# Changing a nanobody against a SpoU rRNA methylase

The target is a SpoU rRNA methylase family enzyme from Methanococcaceae.

Target sequence: MFIALHNTFSSKQLEEFTKTVFGMGIDSVIFTRATGSAAQNGVPIAQKLAIKLNKNLMFLEDIDDAVEILNPERVILVADRGIASEKIDFKSIGKRDLIIFSGNSSGFSKKELEKGNGMHILENNIGAIGEVAIFLYKMNE

Starting nanobody, numbered sequentially along its chain: QVQLVESGGGLVQAGGSLRLSCAASGSTVGDYIMGWYRQAPGKQRELVAAINPEGRTYYADSVKGRFTLSRDNAKNTVYLQMNSLKPEDTAVYYCNVFDDNAYWGQGTQVTVSS

Co-folded model of the target and the binder:
């Protein structure tokens, strides 16, 4: 499976997402549309960590670029229950699935949601860092 | 275990060409996303080019039109053809498998003199 964070402006969010995914045993993390402080300040910090740990980061312009190069079997967009009524089925997640978390509190746009399947993990929104941590914890059960 | 061995680096004058090779063992290059990254002194490691199992390629804007990534499945090898080299292309170049488990080569030095 492939793990991505989409549309983060925050250097701290980019860094902590990287730390969380690497700490949970996934060696490769994708960022799509990292901008502002995330791009200017967060990327250098995450790159130093990836090099130290011999792990990998991929920075792409948008979700479409990730889909093109990864050619995933499914694209799963982790969204709030109010937007995505389908709950994620952890047992159905395969090796060729792309799981995208939102780095923006506004979530995914309607056009973005059309690129894949919106699913929720929790009843309540706890943000991308908590969501990816819970997702990876449940995948390792 | 997957092992990646880069070769073909060296010293070249600006405007020159080099061809980097990445020979893989322990896996089939055609089954993975294969990438080339580079890191110059004091700079961050950056994705230069990638090729997926279907043969689609990605290039960083800084190298588009000058670099070409290709794959030879019979030799289990990926190549980075680097043309019109600039001093800014001076870096250690790393081959990589992009998967749940990342695999890296040890790198090959490319030095472009003005």
């Amino acid at each position: 499976m492939f793990i991505a964070l989409h549309n983060t402006f925050s250097s701290k969010q980019l860094e902590e997402f990287t730390k969380t995914v690497f700490g949970m045993g996934i060696d490769s993390v994708i960022f799509t549309r990292a901008t502002g402080s995330a791009a200017q300040n967060g990327v250098p910090i995450a790159q130093k960590l990836a090099i130290k740990l011999n792990k990998n980061l991929m920075f792409l312009e948008d979700i479409d670029d990730a889909v093109e190069i990864l050619n995933p079997e499914r694209v799963i967009l982790v969204a709030d229950r109010g937007i995505a009524s389908e709950k994620i089925d952890f047992k159905s997640i395969g090796k060729r699935d792309l799981i995208i978390f939102s780095g923006n509190s506004s979530g995914f746009s309607k056009k973005e949601l059309e690129k894949g399947n919106g699913m929720h993990i929790l009843e309540n929104n706890i943000g991308a860092i908590g969501e990816v941590a819970i997702f990876l914890y449940k995948m390792n059960e | 275990q997957v092992q990646l061995v880069e070769s073909g680096g060296g010293l070249v004058q600006a405007g020159g060409s080099l061809r980097l090779s990445c020979a893989a063992s322990g896996s089939t290059v055609g089954d993975y996303i294969m990438g080339w990254y580079r890191q110059a002194p004091g700079k961050q490691r950056e994705l230069v080019a990638a090729i997926n199992p279907e043969g689609r390629t990605y290039y960083a804007d800084s190298v588009k039109g000058r670099f070409t990534l290709s794959r030879d499945n019979a030799k289990n090898t990926v190549y980075l053809q680097m043309n019109s080299l600039k001093p800014e292309d001076t870096a250690v170049y790393y081959c990589n498998v992009f998967d749940d488990n990342a695999y890296w080569g040890q790198g090959t030095q490319v030095t472009v003199s003005s």

All structures and binding effects here come from computation, and none has been measured.

## 1. F98S and D99I

In the binder's CDR3, F98 rests against target F2, S28, I30, N56, M58 and L70, while D99 hydrogen-bonds through its backbone to target S28. True or false: F98S with D99I is predicted to weaken binding.

True, and greatly. No reliable complex is modelled, so the starting design remains the baseline. Serine probably cannot cover this largely hydrophobic patch, though either change could contribute.

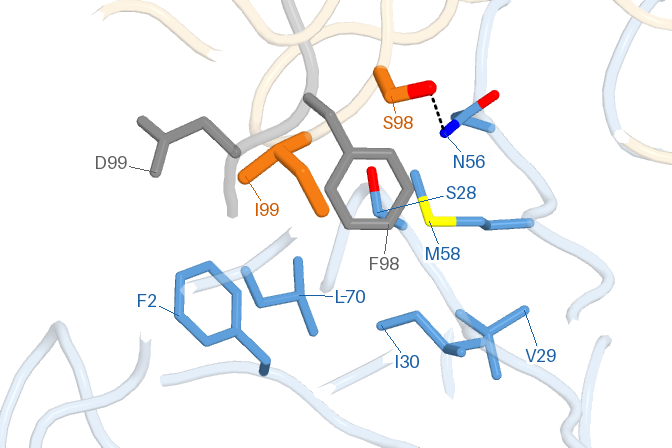
F98S and D99I near target F2, S28 and M58, with old side chains gray, new ones orange and target residues blue. The close-ups each come from a single predicted structure, whose polar contacts are dashed; the text counts only contacts that most of the models share.

## 2. Y58L

Y58, in the binder's CDR2, lies against target L60 and I69. What is the predicted effect of Y58L on binding?

Positive. Leucine only grazes those residues. Elsewhere, binder R45 gains a hydrogen bond to the backbone of target K55, and binder A102 loses contact with that lysine. The smaller side chain may let the nanobody settle differently, but the local contacts do not explain the gain. Y58L joins the baseline.

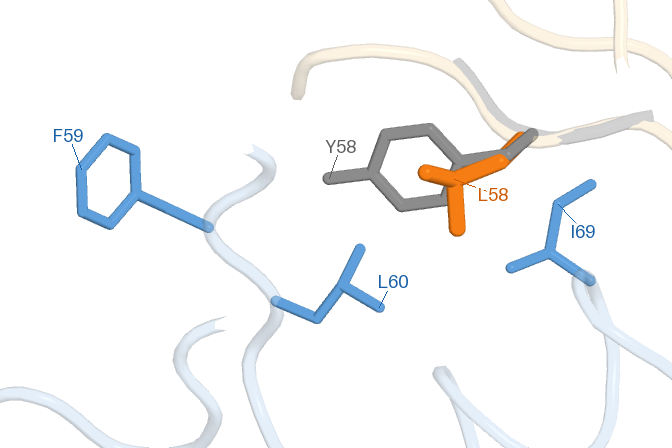
Y58L beside target F59, L60 and I69.

## 3. D31E and I33W

In the binder's CDR1, D31 has no lasting target contact, while I33 touches target F2, I69 and L70. Is complex formation predicted to be favoured or disfavoured by D31E with I33W?

Strongly disfavoured. E31 stays unengaged, and W33 trades target F2 for M58. Binder Y37, Q44 and L58 gain contacts, while R45 loses its bond to target K55. The bulky indole may force the interface to shift, although this candidate does not isolate it. Neither change is kept.

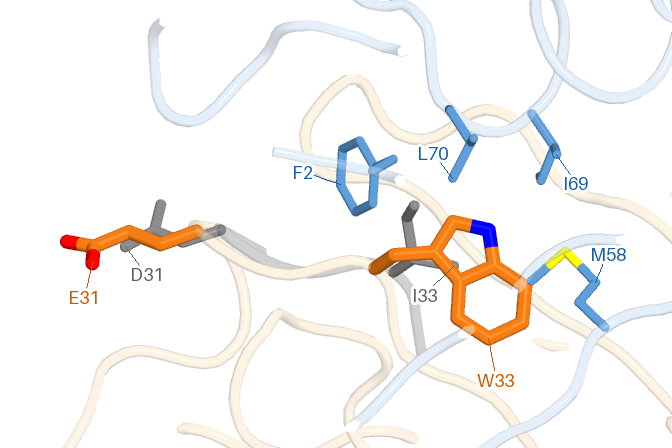
I33W and D31E, shown with target F2, M58, I69 and L70.

## 4. N52D

Binder N52, in CDR2, touches target I69 and hydrogen-bonds to the backbone of target E68 and I69. How would you describe the impact of N52D on predicted binding?

Very negative, most likely. No dependable bound arrangement emerges. Asparagine can donate hydrogen bonds to backbone carbonyls, whereas aspartate cannot and also brings negative charge near target E68. That probably undoes the hold on this helix, and the baseline keeps N52.

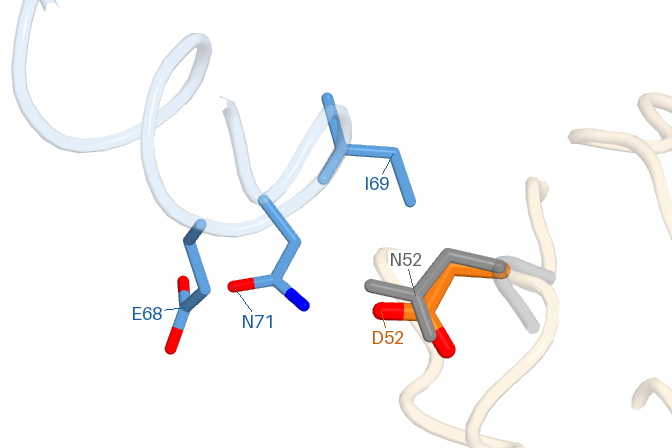
N52D beside target E68, I69 and N71.

## 5. D31H and D100E

Binder D31 has no regular partner, and D100, in CDR3, makes a backbone-to-backbone hydrogen bond with target D27. Is predicted binding enhanced by D31H with D100E?

Yes, enhanced. E100 keeps that bond, adds one to the backbone of target M1, and lies against target M1 and I26. H31 makes no lasting contact, so glutamate's longer reach is the likelier explanation, though it is not tested alone. Both changes enter the baseline.

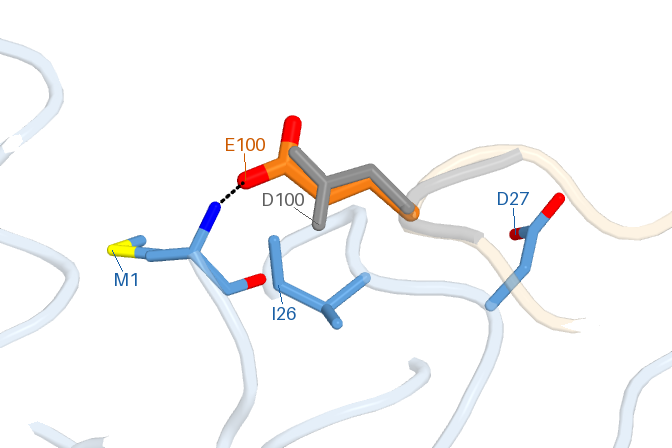
D100E beside target M1, I26 and D27.

## 6. R56L and F98P

Binder R56, in CDR2, leans on target E68, and binder F98 covers target F2, S28, I30, N56 and M58. True or false: R56L with F98P makes a weaker binder in the predictions.

True, much weaker. The nanobody cannot be placed with confidence. Proline removes the aromatic ring and constrains the backbone, which may disrupt CDR3, while leucine removes a positive charge beside target E68. The baseline stands.

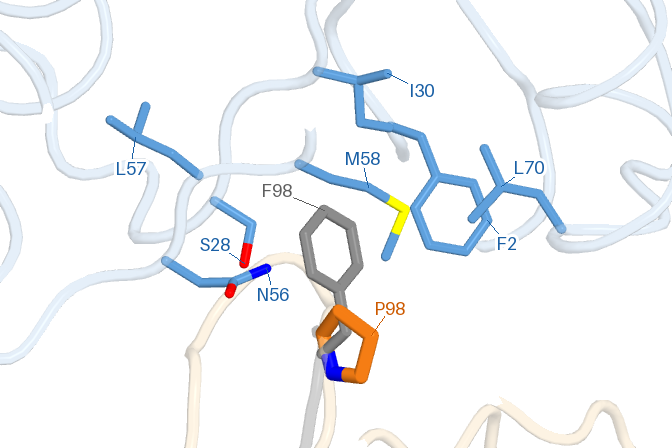
F98P among target F2, I30, N56 and M58.

## 7. D99R

Binder D99 meets the target through a hydrogen bond from its backbone to S28. What does D99R do to expected binding?

Negative, and markedly so. R99 keeps that bond and adds a backbone bond to target N56, while binder Q44, R56 and L58 also gain contacts. However, binder Y37 loses its hold on target N56, and binder R45 leaves target I51. The long, oppositely charged side chain may rearrange the interface at the expense of these framework contacts. D99 stays.

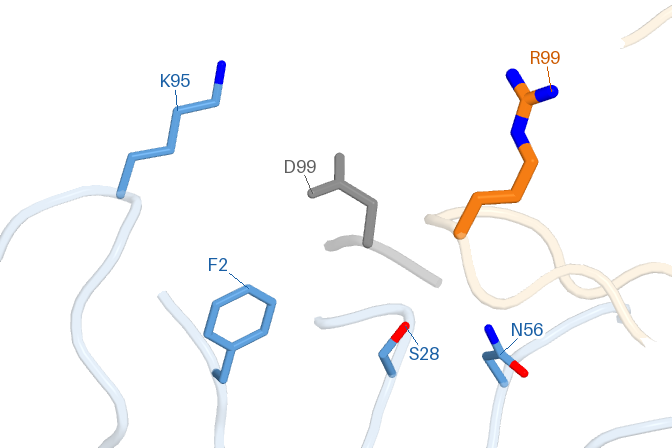
D99R near target F2, S28, N56 and K95.

## 8. I33F

In the baseline, binder I33 sits against target helix residues I69 and L70. Does I33F favour or disfavour modelled complex formation?

It disfavours it heavily. F33 keeps both contacts and reaches target M58, while binder R45 loses its bond to the backbone of target K55. This echoes the tryptophan of candidate 3, now without a second change, and suggests that an aromatic ring is too bulky here. I33 is retained.

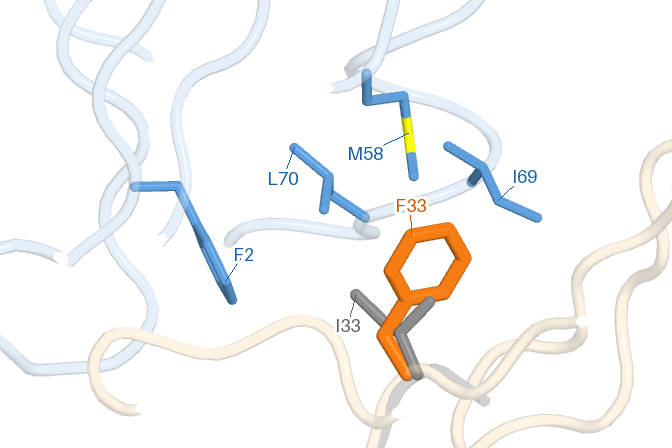
I33F with target F2, M58, I69 and L70.

## 9. R56L and F98D

Binder R56 touches target E68, and binder F98 spans target strand residues F2, S28, I30, N56 and M58. What impact on binding would you expect from R56L with F98D?

A large negative one, according to the prediction. No credible complex results. Burying a carboxylate against hydrophobic side chains is costly and probably contributes, but the share due to R56L is unknown. Both changes are dropped.

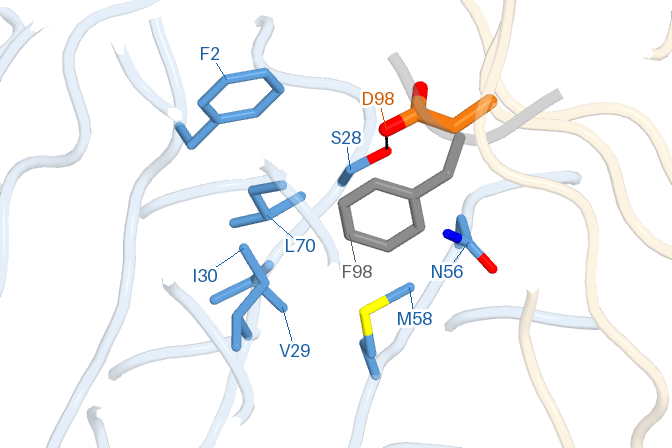
F98D facing target F2, I30, M58 and L70.

## 10. G30S and N101K

Binder G30, in CDR1, has no persistent target contact, and N101, in CDR3, only brushes target D27. Does G30S with N101K enhance computed binding?

Yes, it does. S30 remains unengaged, while K101 hydrogen-bonds to the backbone of target G25. Lysine's reach and positive charge plausibly suit this loop, which carries the acidic D27, though a contribution from S30 cannot be excluded. Binder R45 loses its bond to target K55, so that bond appears dispensable. Both changes join the baseline.

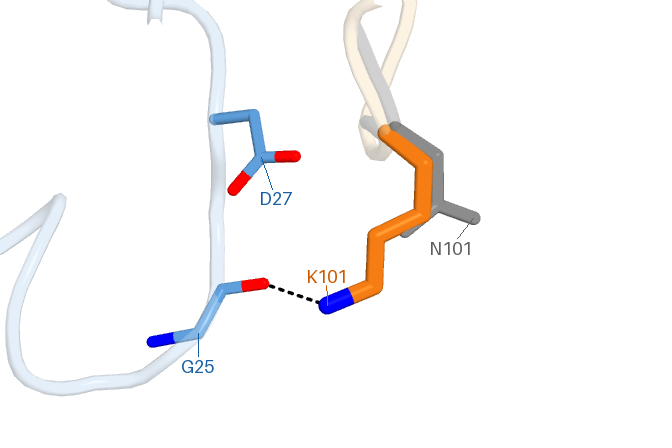
N101K beside target G25 and D27.

## 11. I33T and K101R

Binder I33 contacts target I69 and L70, and binder K101 bonds to the backbone of target G25. True or false: I33T with K101R lowers predicted affinity.

True. T33 exchanges hydrophobic contact for a hydrogen bond to the backbone of target I69, and R101 merely skims target G25 and D27. Binder L58 gains contact with target I69, but binder N52 loses its bond to that residue, and the baseline's salt bridge from binder E54 to target R96 disappears. The new contacts apparently fail to repay these losses, and the baseline holds.

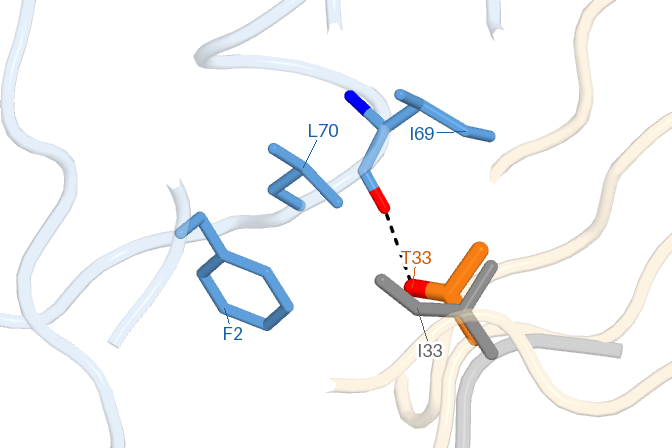
I33T near target F2, I69 and L70.

## 12. E100K and K101D

Binder E100 engages target M1, I26 and D27, next to the bond from binder K101 to target G25. Is the complex expected to be favoured or disfavoured by E100K with K101D?

Disfavoured, by a wide margin. K100 retains the contacts with I26 and D27 but loses the bond to M1. D101 loses G25 and sets its negative charge near target D27. Lost bonds and repulsion probably act together, and neither change is adopted.

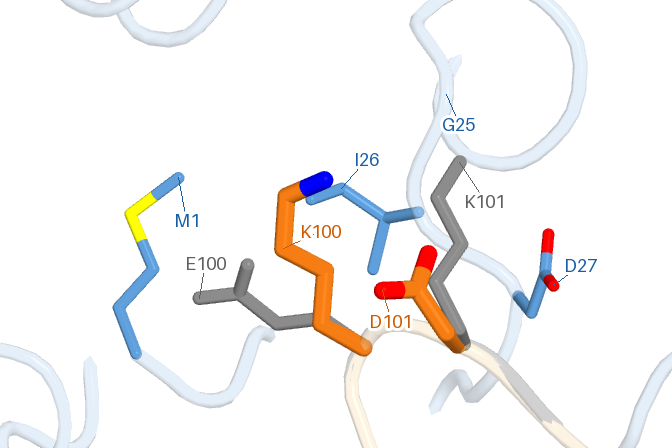
E100K and K101D alongside target M1, G25, I26 and D27.

## 13. T57N and F98K

Binder T57, in CDR2, scarcely reaches target I69, whereas binder F98 covers the patch around target F2, I30, M58 and L70. How would you describe the predicted impact of T57N with F98K?

Severely negative, most likely. The modelling finds no convincing placement. Since T57 makes so little contact, the likelier cause is a charged lysine replacing a ring on a hydrophobic surface. The baseline is unchanged.

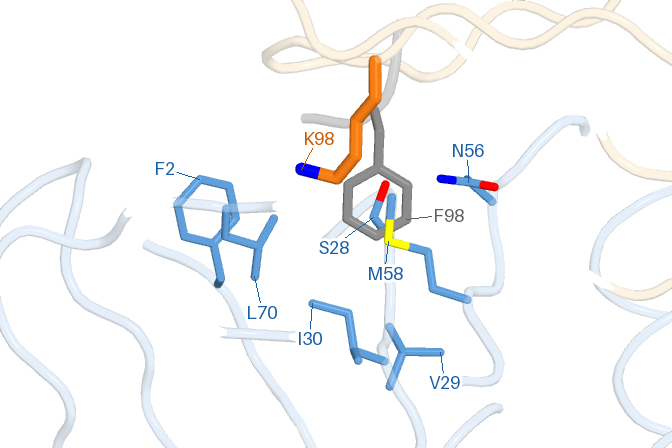
F98K amid target F2, I30, M58 and L70.

## 14. F98L and K101H

Binder F98 touches target F2, S28, I30, N56, M58 and L70, and binder K101 bonds to target G25. Is modelled binding enhanced by F98L with K101H?

No, it is greatly diminished. L98 retains only target S28 and M58, H101 just grazes target G25 and D27, and binder E54 loses its salt bridge. Hydrophobicity without the ring's breadth seems insufficient, though losing the lysine may matter too. Neither change is carried forward.

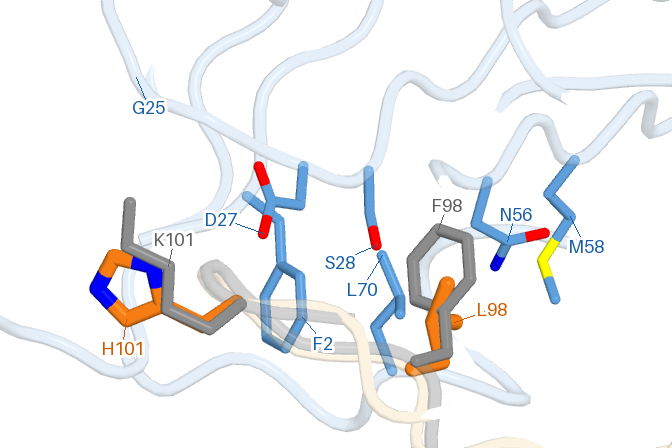
F98L and K101H with target G25, D27, S28 and M58.

## 15. E100D and K101P

Binder E100 bonds to the backbone of target M1 and D27 and rests on I26, while binder K101 reaches target G25. What is the computed effect of E100D with K101P on binding?

Negative. D100 bonds to the backbone of target D27 but sits near its like charge and loses M1 and I26. P101 hardly meets D27, and binder E54 again loses its salt bridge. Both replacements may be too short to reach the former partners, and proline cannot donate a hydrogen bond. The baseline keeps E100 and K101.

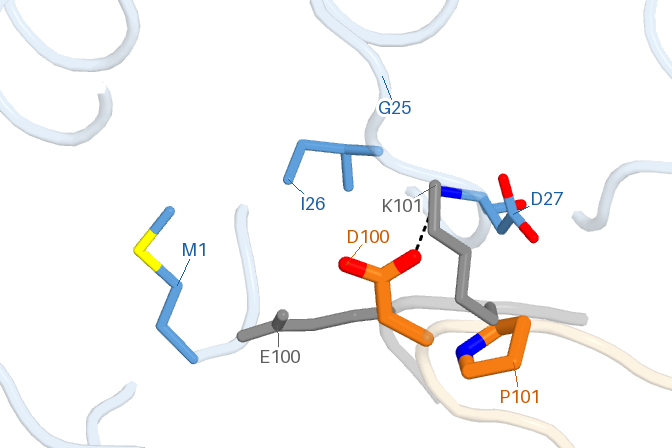
E100D and K101P near target M1, G25, I26 and D27.

## 16. F98M and D99E

Binder F98 spans the target's strands and L70, and the backbone of binder D99 bonds to target S28. Do the predictions favour or disfavour complex formation with F98M and D99E?

They sharply disfavour it. M98 holds only target M58, which binder L47 no longer touches. E99 keeps its backbone bond, contacts target F2 and forms a salt bridge with target R96, while binder N96 gains a bond to target N56. These additions apparently cannot replace the ring's broad coverage. The candidate is set aside.

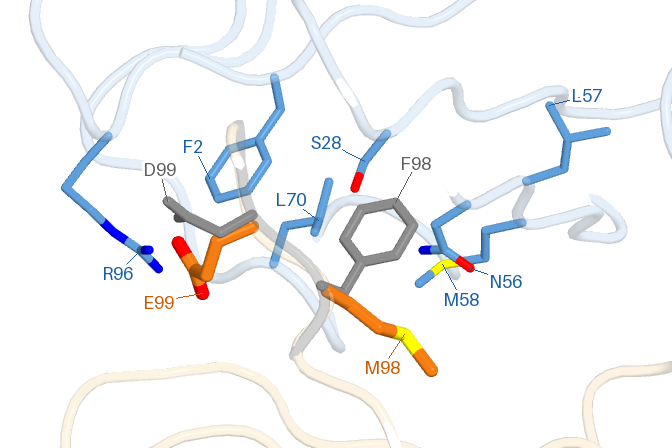
F98M and D99E with target F2, S28, M58 and R96.

## 17. I51L and F98G

Binder I51, in CDR2, lightly brushes target I69, and binder F98 fills the patch around target F2, I30, M58 and L70. True or false: I51L with F98G is expected to weaken binding.

True, and substantially. L51 remains marginal, and G98 has only glancing contact with target S28 and N56. Binder I33, L47 and E54 lose contacts with target I69, M58 and R96 respectively, and binder D61 approaches the like-charged target E61. Removing the ring probably leaves a gap that unsettles the wider interface. The baseline stays.

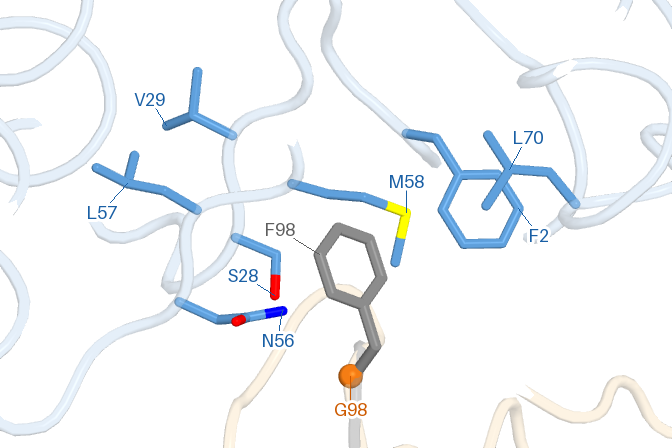
F98G opposite target F2, S28, N56 and M58.

## What this target wants

The best design is candidate 10, which carries G30S, D31H, Y58L, D100E and N101K. Its interface is confidently modelled, and it is predicted to bind far better than the starting nanobody.

Final sequence: QVQLVESGGGLVQAGGSLRLSCAASGSTVSHYIMGWYRQAPGKQRELVAAINPEGRTLYADSVKGRFTLSRDNAKNTVYLQMNSLKPEDTAVYYCNVFDEKAYWGQGTQVTVSS

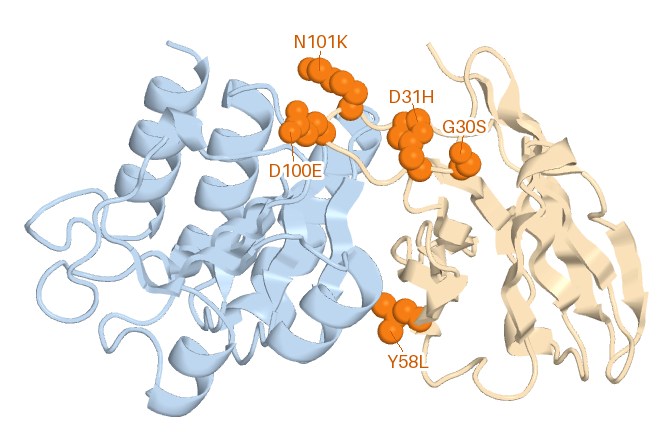
The whole final complex, with the target pale blue, the binder pale orange and side chains that differ from the start as orange spheres.

The predictions favour phenylalanine at binder position 98, spread over the target's hydrophobic strand residues and L70. Every candidate replacing it fares far worse, although each also carries a second change. Against the target's E68–L70 helix, they favour a medium-sized aliphatic side chain at binder position 33 and a neutral hydrogen-bond donor at 52, with leucine preferred to tyrosine at 58.

Along target M1 and the G25–D27 loop, the preferred binder pair is E100 and K101, both long enough to reach backbone partners. Binder framework residues Y37, Q44, R45, L47 and W104 extend the interface, and binder E54 bridges to target R96.

The predictions argue against aromatic bulk at binder position 33, aspartate at 52, arginine at 99 and short acidic side chains near target D27. They favour preserving the existing fit over adding contacts that disturb it.